The target was the hydrogenase maturation factor HypA from Sulfobacillus thermosulfidooxidans, and the binder was a nanobody of 116 residues. Every structure and every change in binding described here was predicted by computation, not measured.

Target sequence: MHELSLAIPISEYVLQESQGRNVEEIVLDVGMLSGIVPDALDLALQVVLQGTCAEEARITYEWQDGEGQCRFCNTRFPMKDVLDVCPGCGQMGAKILSGTQIRLTGLRFSPRRDTSQGEKPSTPMASNNPLQG

Starting design: QVQLVESGGGLVQPGGRLRLSCAASGFTFSILEMQWYRQSPGTERELVAAINIRSGATDYGDSVKGRFTISRDNAKTTVYLEMNSLKPEDTATYYCSAELRYSRYWGRGTQVTVSS

A model of the two together, with the target as the first chain:
């Protein structure tokens, strides 16, 4: 399934960035031209995150219009479907400039980690190991 | 809502300079650290620079030390990345990130292209 192949790397990044904290919310920035079906991706993430600190996380989708550039008249225009026609000349098949991606853009953790001193800044400044990935 | 907006990217010749900005808005809790990451197609995100907002302490990835400088404008919650002596391998989408006590956020990125 396409969504499962997306869910695995997303879940790996979520779990890496959580550092064992309970994840309440995962925010995904999703391009309109990505072909992502939220119900299918929700199910795939639920499967992959089962038994983890993110298994109960709510998935929030923030949608972004795609952008295309007409190959015939060079008009740039917003796109919601790859089959959208150029408003300048009516031709199909615009070059896709953006809107095919999905990105993790936010994580929210449980405040239940109620230490008396609060949590210290969690990330030491890394110089030669930028992400645990 | 919470927003991180990067700007200042563009096309530049090798040896050139750019300054990236990341404006943070809508945050109701204190930001502890801000970072710049970059990613080229087919690679993992790479940490470029980080700044502790309270102390001002900075850190840099090995490939950019001495060439890039991260700084902040506390009055506007804006973080800058000054990029000098740019090389073709610096070509990437540059992402701003904010770390808070209970959350992390990433911006949508700005493209930097260094043409050889």

Residues are numbered sequentially along each chain, not by an antibody scheme. The starting design lay along a target strand, with binder Tyr102 and Arg104 in CDR3 and framework Trp106 making backbone hydrogen bonds to target Phe109, Leu107 and Thr105, respectively. Trp106 also packed against that strand and the target's helical Glu17. Salt bridges joined binder Arg104 to target Glu17 and binder Arg108 to target Asp29, while framework Tyr95 hydrogen-bonded to target Arg103. This was the first working design, the reference that each trial modified until a better one replaced it.

Trial 1 combined p.Glu33Ile/p.Asp59Ser/p.Tyr102Asp. Glu33 in CDR1 and Asp59 in CDR2 had no lasting contacts, whereas Tyr102 paired with target Phe109 and rested on Pro111. The set left the nanobody a weaker predicted binder, with no reliable pose. Losing the ring against Pro111 may have mattered, but the mutations could not be judged separately.

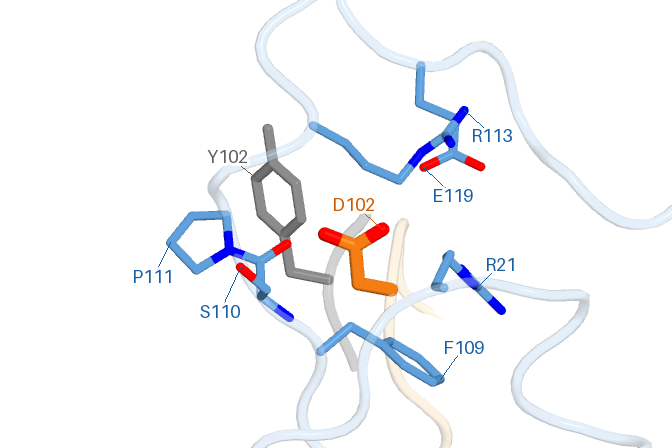
Mutation p.Tyr102Asp, overlaid on the earlier pose near target Phe109, Ser110 and Pro111, with the old side chain gray, the new one orange and target residues blue. The close-ups each come from a single predicted structure, whose polar contacts are dashed; the discussion ignores those that don't recur across predictions.

Trial 2 changed the non-contacting Asp59 alone, with p.Asp59Met. It underperformed the working design in the prediction and could not be placed with confidence. No lost contact at this position explained the result.

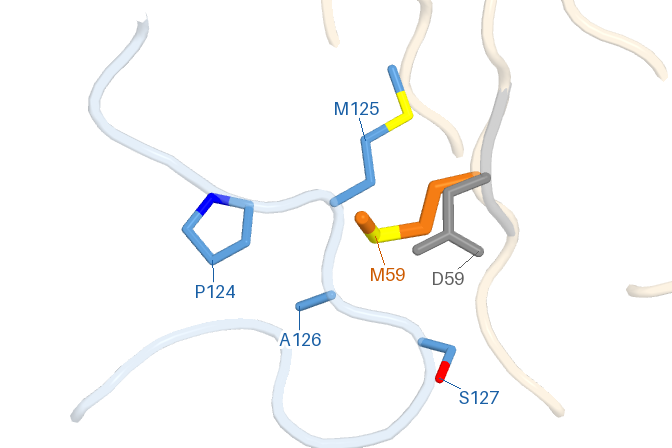
Mutation p.Asp59Met, overlaid on the earlier pose near target Pro124 to Ser127.

Trial 3 introduced p.Arg104Ile at the CDR3 residue that bridged to target Glu17 and paired with Leu107. Predicted binding was greatly improved, and this became the working design. In a shifted pose, Ile104 kept the backbone bond and packed against target Phe109. Covering that ring was probably worth more than an exposed salt bridge, and β-branched side chains also suit strands.

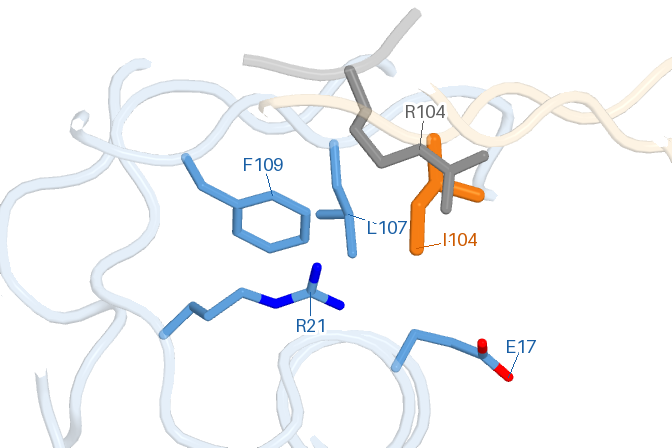
Mutation p.Arg104Ile beside target Glu17, Arg21, Leu107 and Phe109.

Trial 4 tested p.Ile53Tyr at a CDR2 position with no steady hold on the target. It left an about equally good binder in the model and was not kept. The tyrosine found no partner either, and binder Arg108 slipped off target Arg103 as the pose shifted.

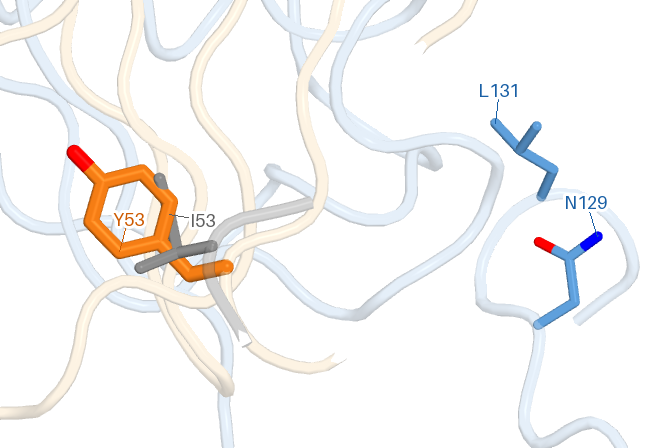
Mutation p.Ile53Tyr near target Asn129 and Leu131.

Trial 5 made p.Arg101Trp in CDR3, where the arginine had no persistent contact. The variant was predicted to underperform the working design by a wide margin and had no trustworthy pose. A bulky, rigid ring may have been hard to fit beside the pairing segment.

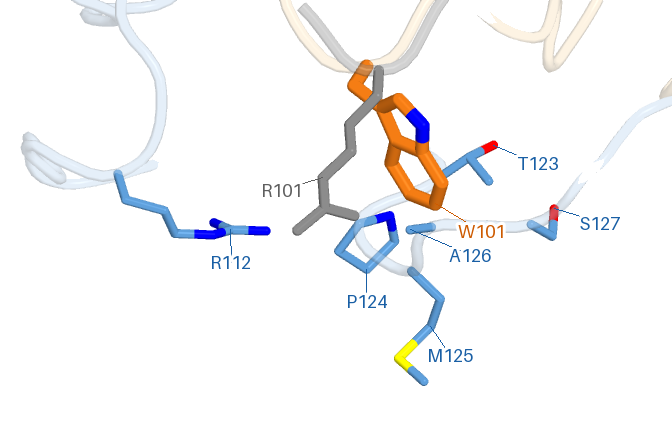
Mutation p.Arg101Trp, overlaid on the earlier pose near target Arg112 and Thr123 to Ser127.

Trial 6 applied p.Thr28Met/p.Phe29Tyr/p.Ser30Arg to a CDR1 stretch that did not engage the target. Modelled binding was greatly weakened. The pose shifted and the new residues made no contacts. Phe29 commonly anchors CDR1 to the nanobody core, so the loop may have been disturbed, though no single mutation could be blamed.

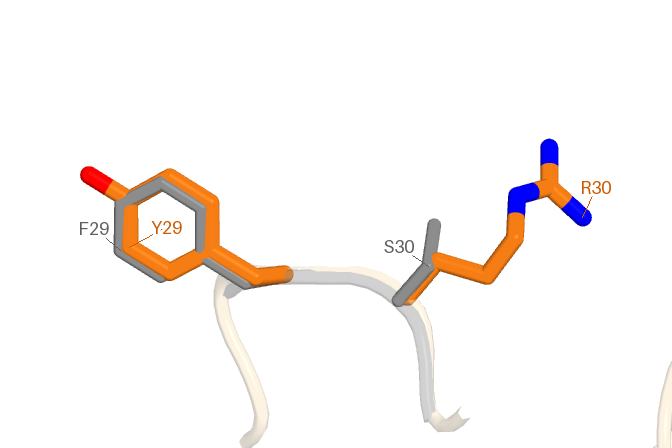
Mutations p.Ser30Arg and p.Phe29Tyr, with the old binder overlaid on the new pose and no target residue close enough to draw.

Trial 7 placed p.Ser103His in CDR3, where the serine lay against target Arg108. It left a much weaker predicted binder that lacked a dependable pose. Histidine was probably too large for a site between two residues paired with the target's backbone.

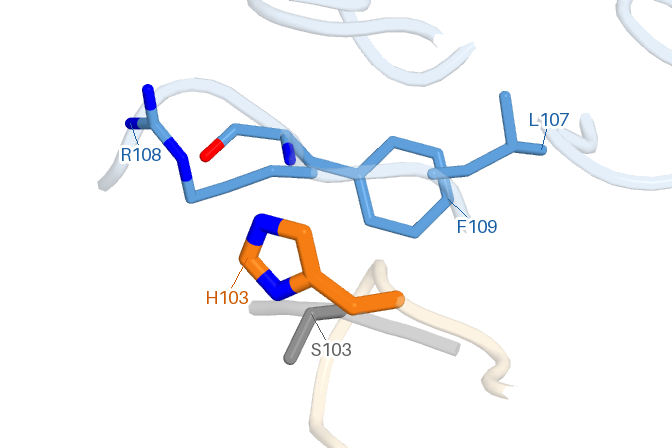
Mutation p.Ser103His, overlaid on the earlier pose beside target Leu107, Arg108 and Phe109.

Trial 8 was p.Phe27Met, at a CDR1 residue then free of stable contacts. It roughly matched the working design in the prediction and was set aside. Met27 gained no partner, and although binder Arg108 moved from the like-charged target Arg103 to Asp29, no net benefit followed.

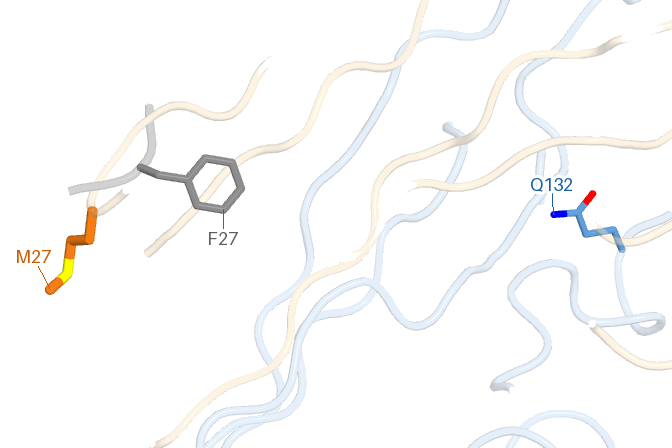
Mutation p.Phe27Met near target Gln132.

Trial 9 changed CDR1 Ser30, also without a partner, through p.Ser30Asn. Predicted binding was essentially unchanged, and the serine stayed. The pose shifted, but one small polar residue had simply replaced another away from the target.

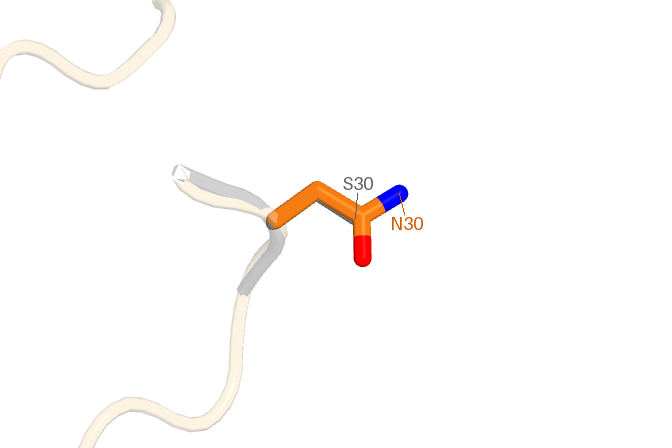
Mutation p.Ser30Asn, with the old binder overlaid on the new pose and no target residue close enough to draw.

Trial 10 returned to the serine against target Arg108 with p.Ser103Ala. This left a stronger predicted binder, which became the working design. Ala103 kept that contact, while a shift in pose restored binder Tyr95 to target Arg103 and moved binder Arg108 from Arg103 to Asp29. Alanine probably suited the confined site by staying small while shedding a hydroxyl that is costly to bury.

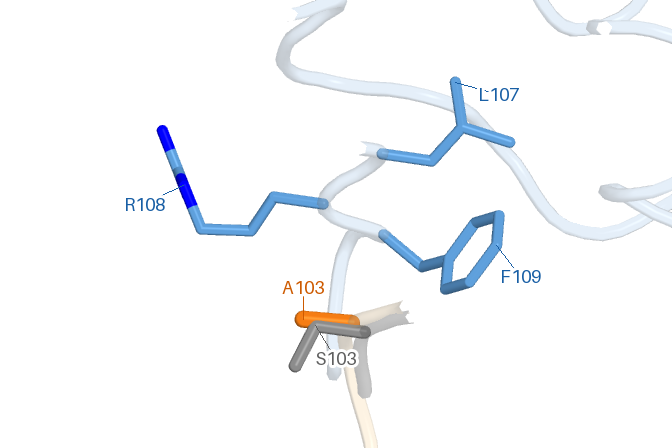
Mutation p.Ser103Ala beside target Leu107, Arg108 and Phe109.

Trial 11 tried p.Asp59Asn, with the CDR2 aspartate still making no contact. The variant about matched the working design's predicted binding and was not adopted. Asn59 stayed unengaged, and target Arg103 exchanged its hydrogen bond with binder Tyr95 for one with the backbone of binder Gly107. Keeping aspartate's shape may explain why asparagine was tolerated, although methionine had been tested in an earlier design.

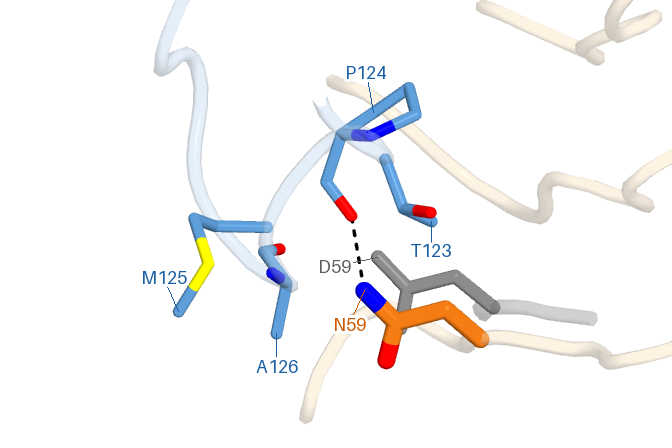
Mutation p.Asp59Asn near target Thr123 to Ala126.

Trial 12 combined p.Ala50Ser/p.Ser55Thr/p.Tyr102Ile, altering two non-contacting CDR2 residues and the tyrosine that met target Phe109 and Pro111. Predicted binding was greatly weakened, and no convincing pose emerged. As in trial 1, the tyrosine was lost alongside other changes, so the cause remained open.

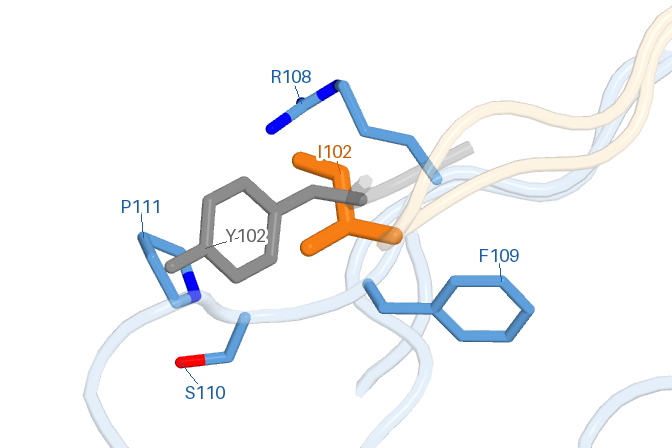
Mutation p.Tyr102Ile, overlaid on the earlier pose beside target Arg108 to Pro111.

Trial 13 restored the original residue with p.Ile104Arg, replacing the isoleucine that paired with target Leu107 and lay on Phe109. It left a far weaker predicted binder with an uncertain placement. Together with trial 3, this supported a preference for hydrophobic packing over charge at this position.

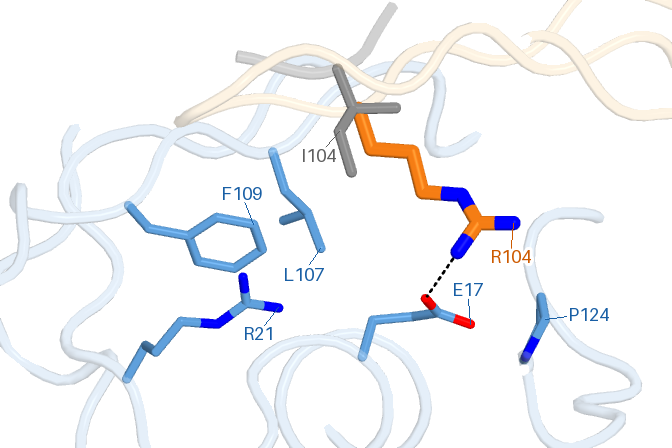
Mutation p.Ile104Arg near target Glu17, Arg21, Leu107 and Phe109.

Trial 14 introduced p.Ser55Pro at a CDR2 serine that held nothing on the target. In the prediction it fell far short of the working design. The nanobody took a different pose, with Pro55 still making no contact. Proline restricts the backbone and may have distorted the loop.

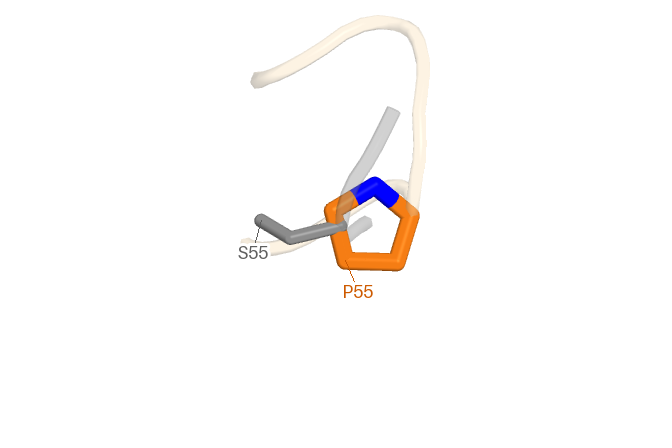
Mutation p.Ser55Pro, with the old binder overlaid on the new pose and no target residue close enough to draw.

Trial 15 tested p.Thr58Ile at another unengaged CDR2 position. Computed binding was essentially unchanged, and the threonine was retained. Despite a shift in pose, the isoleucine did not reach the target, so its extra hydrophobic surface had no apparent use.

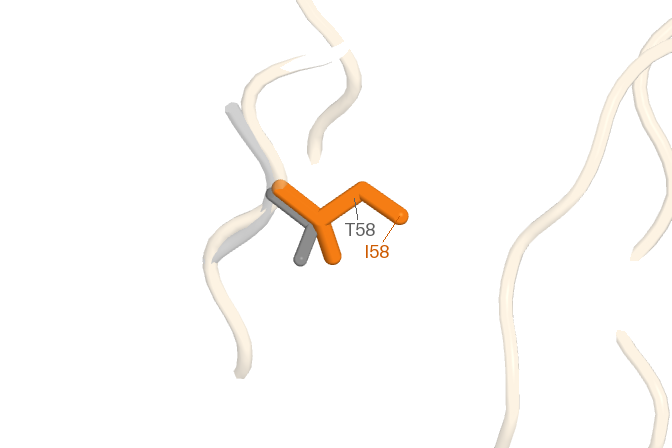
Mutation p.Thr58Ile, with the old binder overlaid on the new pose and no target residue close enough to draw.

Trial 16 made p.Tyr105Phe, removing the hydroxyl from the CDR3 ring that sat on target Gly106. It left a much weaker predicted binder. The pose was different, with Phe105 against target Glu17 instead. The hydroxyl may have helped orient the ring or the loop, although no hydrogen bond from it to the target had been seen.

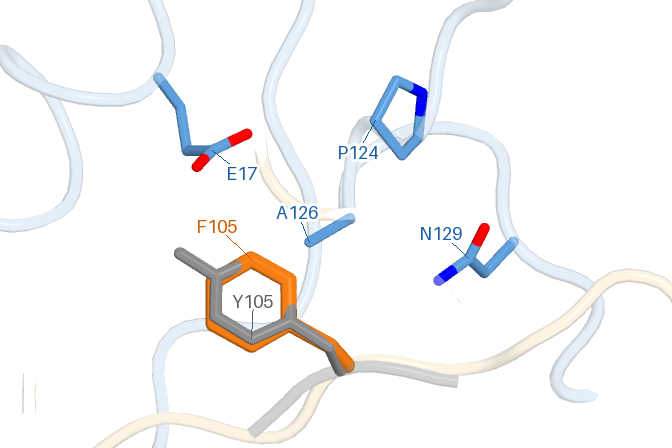
Mutation p.Tyr105Phe, with the old binder overlaid on the new pose near target Glu17, Pro124, Ala126 and Asn129.

Trial 17 applied p.Ser55Thr/p.Ala57Val/p.Thr58Arg to CDR2 residues without steady contacts. The set roughly matched the working design in the model and was not carried forward. None of the new residues engaged the target. Binder Tyr95 lost its hold on target Arg103 as the pose shifted, suggesting that this contact was dispensable.

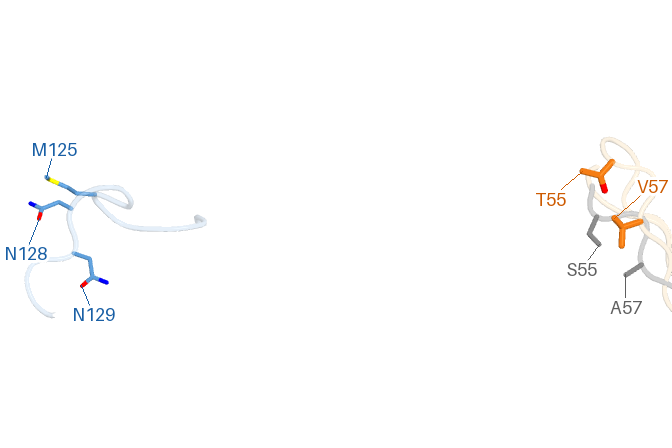
Mutations p.Ala57Val and p.Ser55Thr near target Met125, Asn128 and Asn129.

Trial 18 combined p.Ser30Ile/p.Arg101Glu/p.Tyr102Asn. Ser30 and Arg101 had no lasting contacts, while Tyr102 paired with target Phe109 and covered Pro111. Predicted binding was improved, and the set was kept. Asn102 preserved the backbone bond but gave up Pro111. Glu101 hydrogen-bonded to the backbone of target Ser122 and packed on Ser122 and Pro124. Ile30 paired with the backbone of target Met125 and packed on Met125 and Ser127. Nearby, binder Thr28 paired with target Ser127, and binder Phe29 settled on Pro124 and Met125. Recruiting the target's C-terminal tail probably explained the gain, but the credit belonged to the set as a whole.

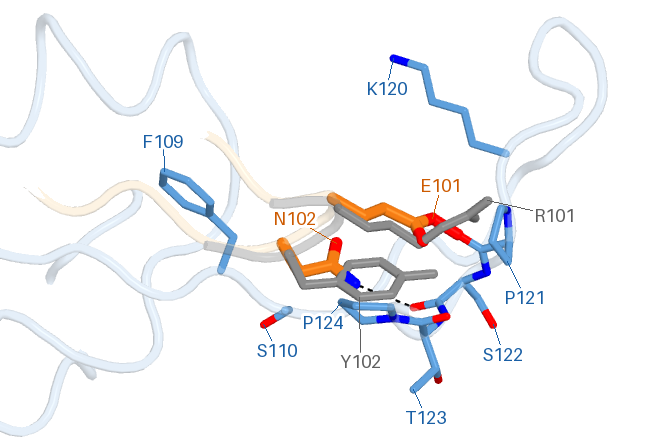
Mutations p.Tyr102Asn and p.Arg101Glu, with the old binder overlaid on the new pose near target Phe109, Ser110 and Lys120 to Pro124.

The best design overall carried p.Ser30Ile/p.Arg101Glu/p.Tyr102Asn/p.Ser103Ala/p.Arg104Ile. It was predicted to bind far better than the start, although its modelled interface was only moderately certain.

Final design: QVQLVESGGGLVQPGGRLRLSCAASGFTFIILEMQWYRQSPGTERELVAAINIRSGATDYGDSVKGRFTISRDNAKTTVYLEMNSLKPEDTATYYCSAELENAIYWGRGTQVTVSS

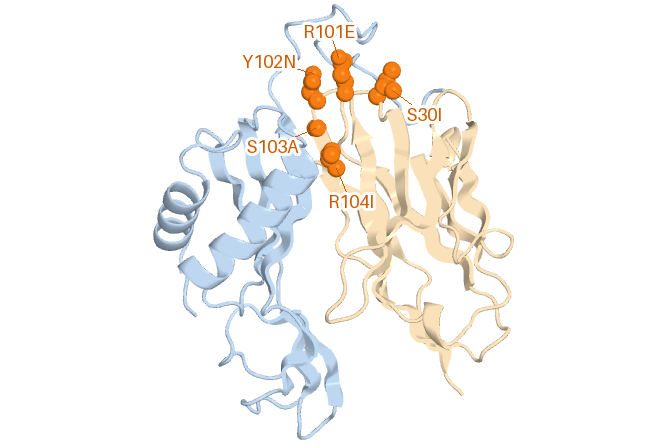
The final complex, with the target pale blue, the binder pale orange and side chains that differ from the start as orange spheres.

For this target, the predictions favored a binder whose residues 102, 104 and 106 pair by their backbones with the strand from target Thr105 to Phe109. Single mutations pointed to a hydrophobic isoleucine at binder position 104 against target Phe109, a small alanine at 103 against target Arg108, and tyrosine at 105 over target Gly106. Binder position 102 could do without its ring, at least in the final combination. Framework Trp106 packed on the strand and target Glu17, and binder Arg108 complemented target Asp29, though neither was varied.

The predictions also favored engaging the target's tail, using binder Glu101 near Ser122 and hydrophobic CDR1 residues, including Phe29, Ile30 and Ile31, along Pro124 to Leu131. This evidence was less firm, because the tail is a potentially flexible loop and Glu101 and Ile30 were never tested alone. The models disfavored arginine at binder position 104, histidine at 103, tryptophan at 101, phenylalanine at 105, proline at 55 and methionine at 59, and none of the CDR2 mutations brought a predicted gain.